The surface that this binder covered on its target, a GIY-YIG nuclease family protein from Flavobacteriaceae, was largely hydrophobic: an exposed β-strand, the helices on either side and the N-terminal tail. The 87-residue minibinder paired its third strand with the target's strand and laid its first helix alongside. All structures and binding outcomes here came from computation, with nothing measured.

Target sequence: MILPYCVYVLQSEKDLLLYHGYTTNLHNRIINHNRGGTKSTSRRRPLKLIYCEFFLSKKDAKRREMYFKTSQGKRMLKLVLKRTLKEINYPKRKT

Starting binder: MVEDILEALEMALKLAIRMREPPPEGVSVKSLEYDPEPEEGMPDLKVVLRWSDGSEVMIGLFLNRDVPREDIREIERRFRAEVRRAQ

Every mutation was in the binder, and each variant was compared with the parent sequence, meaning the best design up to that point.

Glu7→Asn/Pro43→Leu was predicted to be very harmful. Helix residue 7 lost its contact with the target's Met1, while loop residue 43, which had grazed the target's Tyr51 and Val80, now lay against Glu53. Replacing proline may have loosened the loop, but neither mutation could be blamed individually.

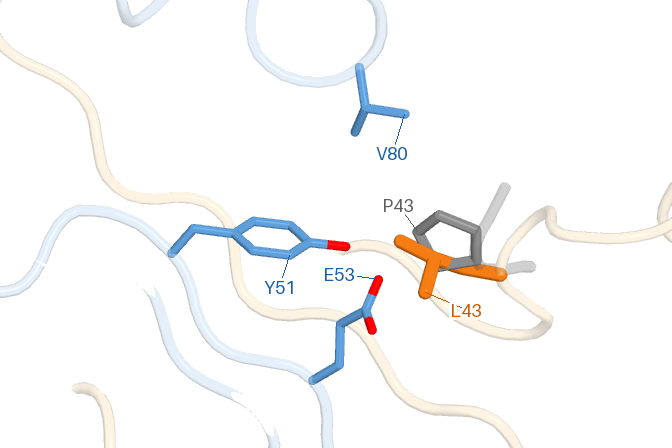
Pro43→Leu near the target's Tyr51, Glu53 and Val80, with the old side chain gray, the new one orange and target residues blue. Here and below, any dashes link polar atoms that lie close in one sampled model; only those that persist from model to model count as bonds in the text.

Met42→Tyr was predicted to be harmless. In this loop, methionine had touched the target's Leu79 and Val80, and tyrosine touched Met76 and Val80. Trading one greasy neighbor for another brought no evident advantage.

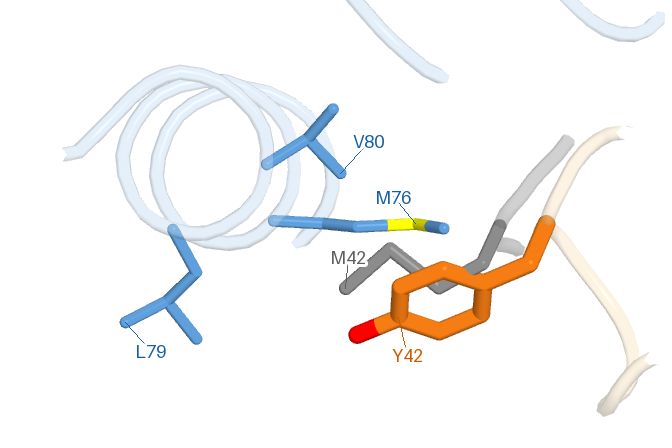
Met42→Tyr with the target's Met76, Leu79 and Val80.

Leu15→Ala, in the first helix, was predicted to be helpful and became the parent sequence. Leucine had met the target's Leu26 and His27, whereas alanine met Leu26 and Ile30. The binder's Met11 and Lys14 now reached His27, and its Arg18 reached Ile30, suggesting that the smaller side chain let the helix settle differently.

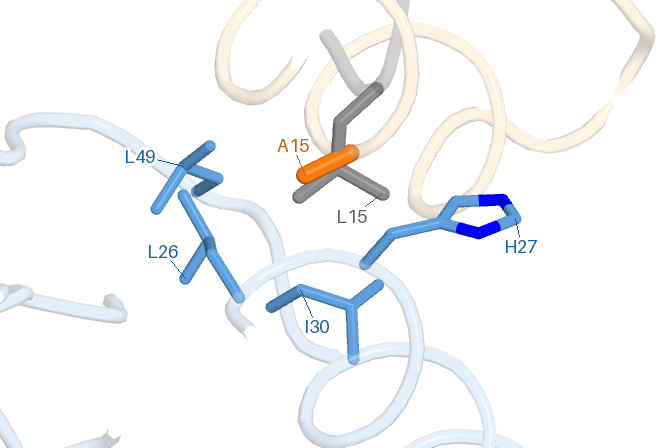
Leu15→Ala among the target's Leu26, His27, Ile30 and Leu49.

For Lys30→Ile/Gly60→Pro, the prediction was very harmful. Isoleucine removed a positive charge near the target's Arg83 but made no lasting contact. Gly60, in the third strand, had formed backbone hydrogen bonds with the target's Cys52 and Phe54. Proline, lacking an amide hydrogen, lost the Cys52 bond. Broken strand pairing was the likelier cause, although it was not tested separately.

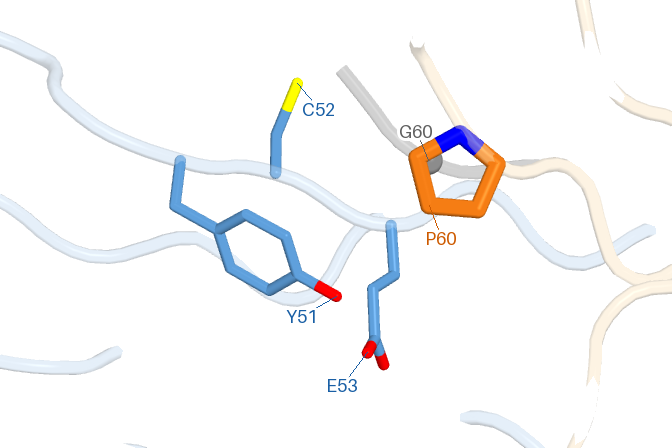
Gly60→Pro beside the target's Tyr51, Cys52 and Glu53.

Asp4→Glu, early in the first helix, came out as harmless in the prediction. The longer side chain kept the contact with the target's Ile2 and also reached its Met1, to no clear benefit.

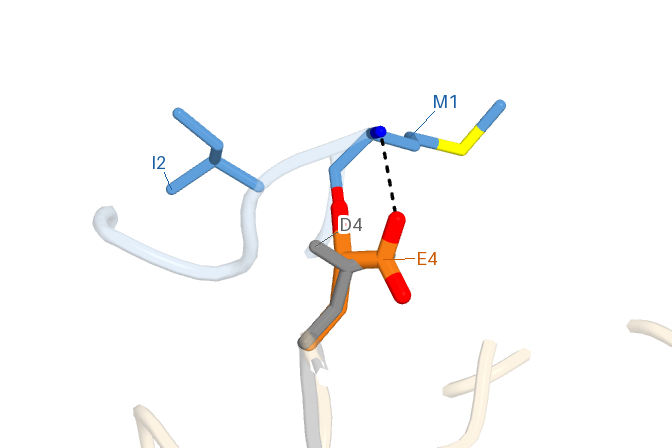
Asp4→Glu with the target's Met1 and Ile2.

Ala15→Leu/Leu61→Phe was predicted to be neutral. The restored leucine touched the target's His27 as well as Leu26 and Ile30, and the binder's Lys14 lost His27. On the third strand, Phe61 kept the target's Phe54 and added Leu3. Phenylalanine may have offset a cost of leucine's return, so the preference for alanine could depend on its surroundings.

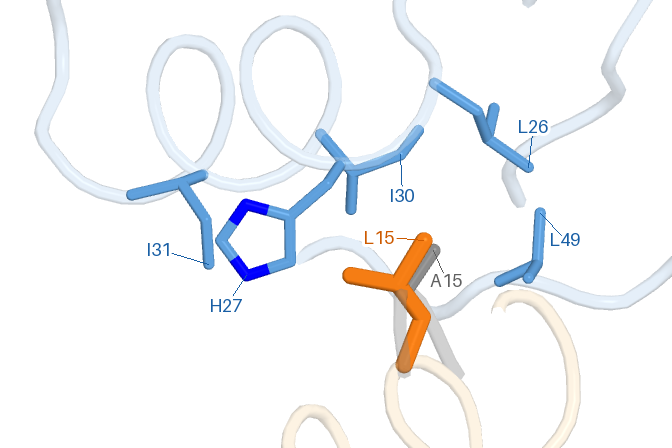
Ala15→Leu among the target's Leu26, His27, Ile30, Ile31 and Leu49.

The pair Gly41→Ile/Met58→Val was predicted to be harmless. Loop residue 41 kept its backbone hydrogen bond to the target's Arg64 and added a contact with Met76. Strand residue 58 stayed paired with the target's Ile50 and Cys52, and its side chain remained against Tyr51 while exchanging Val80 for Leu81.

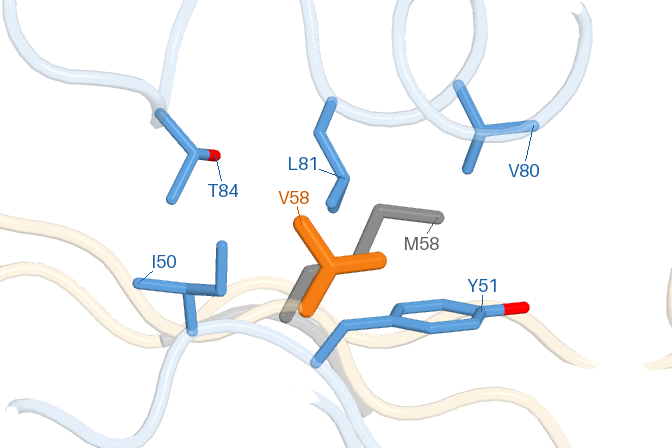
Met58→Val with the target's Ile50, Tyr51, Val80, Leu81 and Thr84.

Met58→Ser also had a neutral predicted effect. Serine preserved the strand pairing and the contact with the target's Tyr51. It gave up Val80, but touched Leu85 and hydrogen-bonded to Thr84. The position apparently did not need a large hydrophobic side chain.

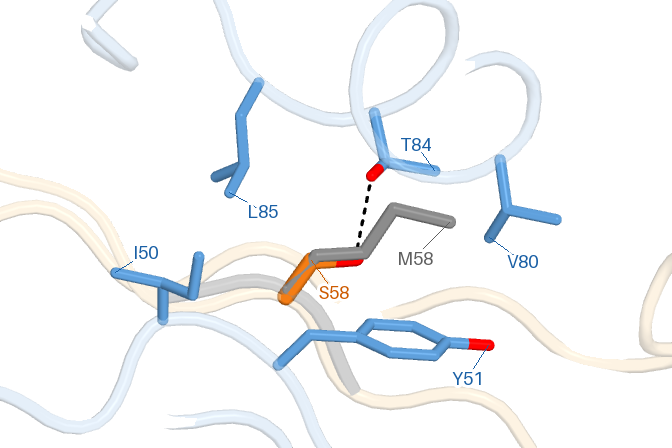
Met58→Ser with the target's Ile50, Tyr51, Val80, Thr84 and Leu85.

Ala16→Lys, in the first helix, was predicted to be harmless. Alanine had only brushed the target's Leu49, while lysine lay along it and hydrogen-bonded to its backbone. The cost of ordering a flexible side chain may have canceled that gain.

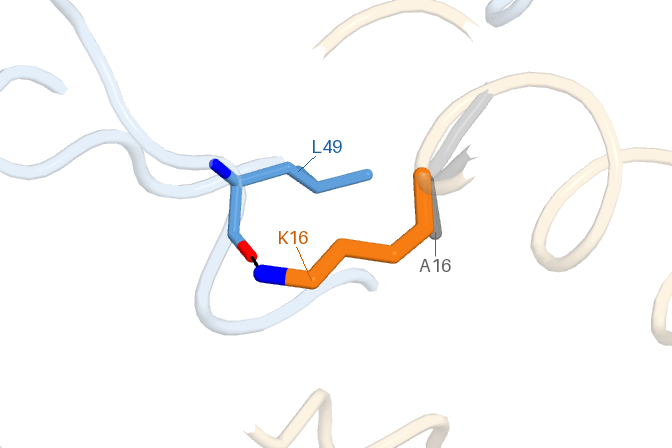
Ala16→Lys beside the target's Leu49.

Glu40→Gln/Met42→Arg left predicted binding essentially unchanged. Glu40 had skimmed the target's Met76, and Met42 had rested on Leu79 and Val80. Neither replacement held a steady contact, which suggested that these loop side chains contributed little.

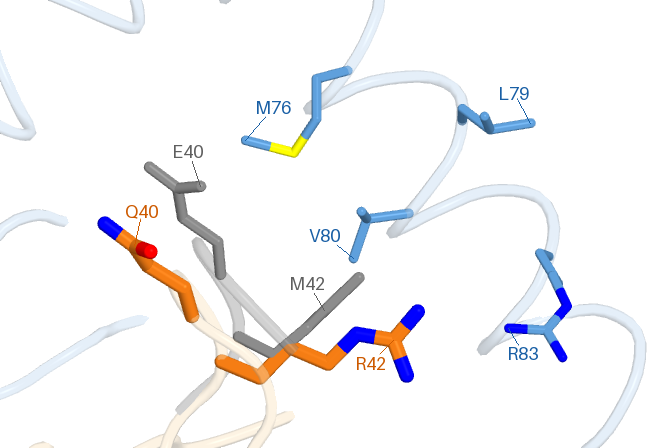
Glu40→Gln/Met42→Arg near the target's Met76, Leu79, Val80 and Arg83.

Ile59→Lys was predicted to be severely harmful. This third-strand isoleucine had sat against the target's Cys52 and Phe54. The variant could not be placed reliably on the target, so its new contacts were unknown. Burying a charge in that hydrophobic patch was the probable difficulty.

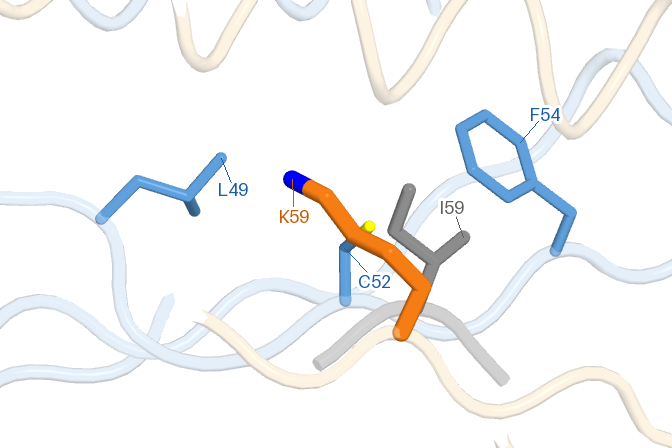
Ile59→Lys with the target's Leu49, Cys52 and Phe54.

Arg18→Leu/Phe62→His was harmless by prediction. In the helix, leucine lost the target's Ile30 but retained His27, Ile31 and the backbone hydrogen bond to Asn34. In the strand, histidine stayed paired with the target's Phe54 and in contact with Glu53 and Phe55. It lost Arg64 but hydrogen-bonded to Glu53, so a polar ring seemed an adequate substitute.

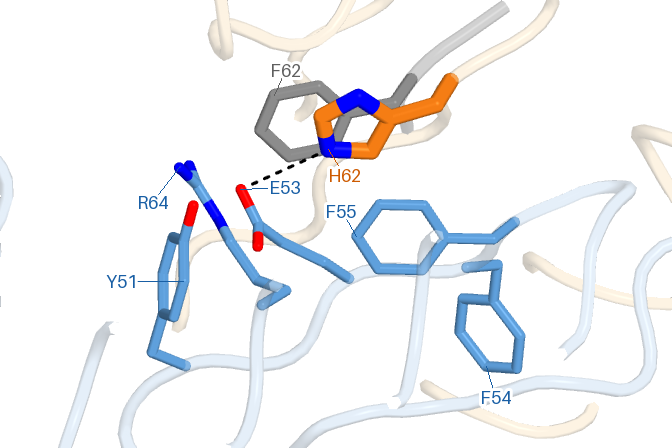
Phe62→His with the target's Tyr51, Glu53, Phe54, Phe55 and Arg64.

Arg18→Ile was predicted to be neutral. Like arginine, isoleucine touched the target's His27, Ile30 and Ile31 and kept the backbone hydrogen bond to Asn34. Arginine's aliphatic stem had probably mattered more than its charge.

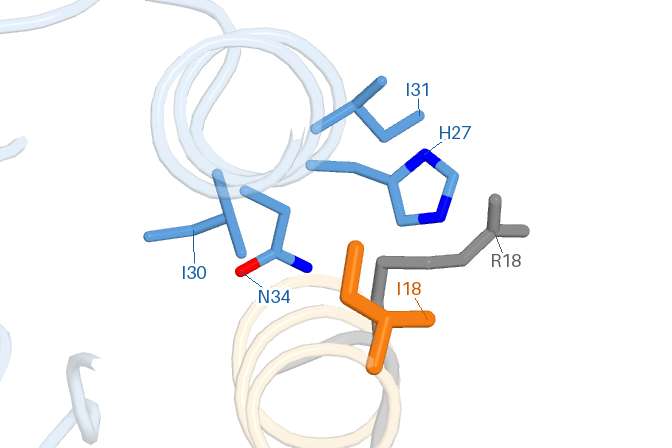
Arg18→Ile with the target's His27, Ile30, Ile31 and Asn34.

With Asp4→Ser, the prediction was again harmless. Serine touched the target's Ile2 just as aspartate had, implying that the negative charge was dispensable.

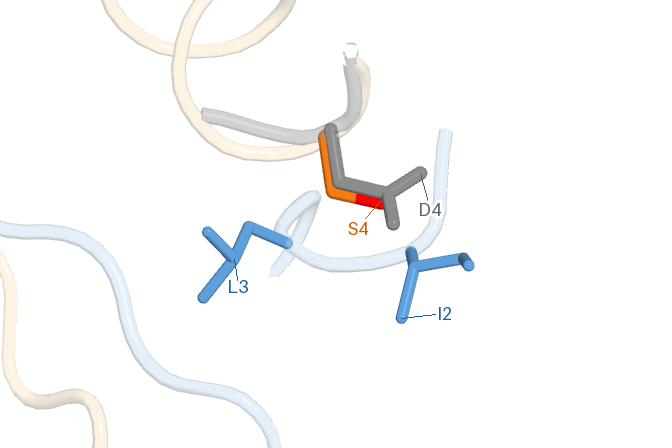
Asp4→Ser near the target's Ile2 and Leu3.

Ala16→Val was predicted to be very harmful. Valine, like alanine, only brushed the target's Leu49, so its own contacts did not explain the result. However, the binder's Met11 lost the target's His27 and Phe54, and its Arg18 lost Ile30. Since lysine had been tolerated, size alone was an unlikely cause. Valine branches close to the backbone and may have strained or shifted the helix here.

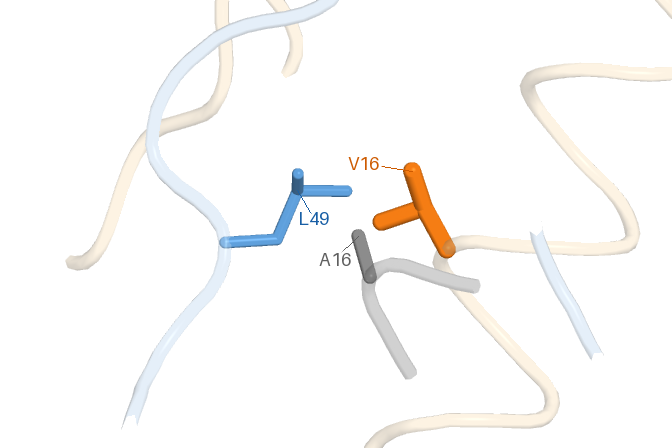
Ala16→Val beside the target's Leu49.

Met58→Val/Asn64→Arg was predicted to be helpful, and both mutations entered the parent sequence. Val58 again kept the strand pairing and the target's Tyr51 while exchanging Val80 for Leu81. The binder's Pro43 now touched Val80, and its Lys46 hydrogen-bonded to that residue's backbone. At loop position 64, asparagine had grazed the target's Asp60, and arginine found no steady partner. Val58 had brought no gain alongside Ile41, and neither mutation was tried alone, so the credit belonged to the pair.

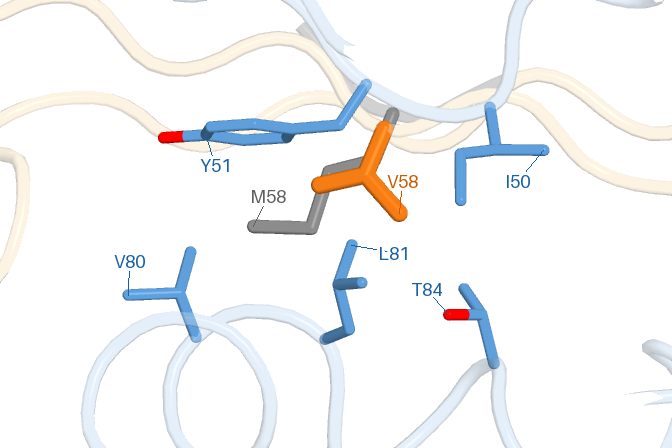
Met58→Val with the target's Ile50, Tyr51, Val80, Leu81 and Thr84.

Val57→Leu/Arg65→Gly was predicted to be harmless. On the third strand, leucine extended valine's contact with the target's Leu49 to Ile50 and Tyr51, though the binder's Met19 lost Leu49. In the following loop, glycine gave up a glancing contact with the target's Leu56, which the binder's Arg64 picked up. These exchanges apparently balanced out.

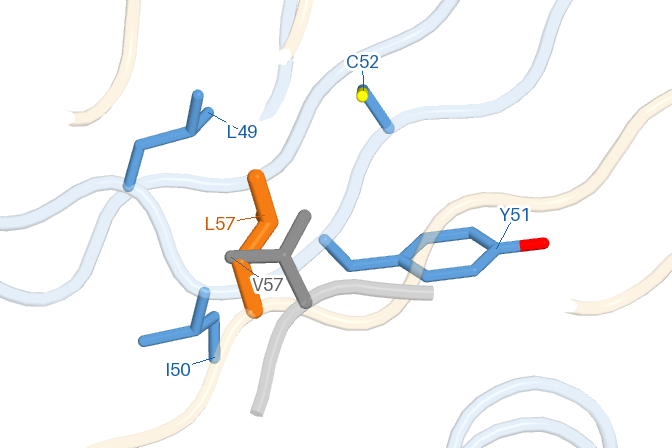
Val57→Leu with the target's Leu49, Ile50, Tyr51 and Cys52.

The best design overall carried Leu15→Ala/Met58→Val/Asn64→Arg. It was predicted to bind far better than the starting binder, with a confidently modelled interface.

Final binder: MVEDILEALEMALKAAIRMREPPPEGVSVKSLEYDPEPEEGMPDLKVVLRWSDGSEVVIGLFLRRDVPREDIREIERRFRAEVRRAQ

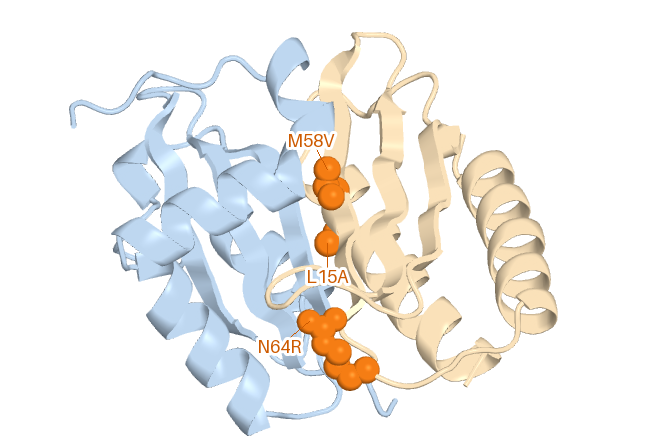
The final complex, with the target pale blue, the binder pale orange and side chains that differ from the start shown as orange spheres.

For this target, the predictions favored a binder strand whose residues 58, 60 and 62 paired through the backbone with the target's Ile50, Cys52 and Phe54. They favored a hydrophobic side chain at binder position 59, against the target's Cys52 and Phe54, with Leu61 also covering Phe54. Position 58 accepted methionine, valine or serine, and position 62 accepted phenylalanine or histidine.

The binder's first helix carried much of the rest, with Met11, Ala15, Arg18 and Met19 covering the target's patch around Leu26, His27 and Ile30. The predictions leaned toward a small residue at 15, an aliphatic stretch of side chain at 18, and alanine or lysine at 16. Positions 4 and 42 were permissive, and extra contacts alone often brought nothing. The clearest things to avoid were lysine at 59 and valine at 16. Proline at 60 and the Glu7→Asn/Pro43→Leu combination were also disfavored, though that evidence came only from paired mutations.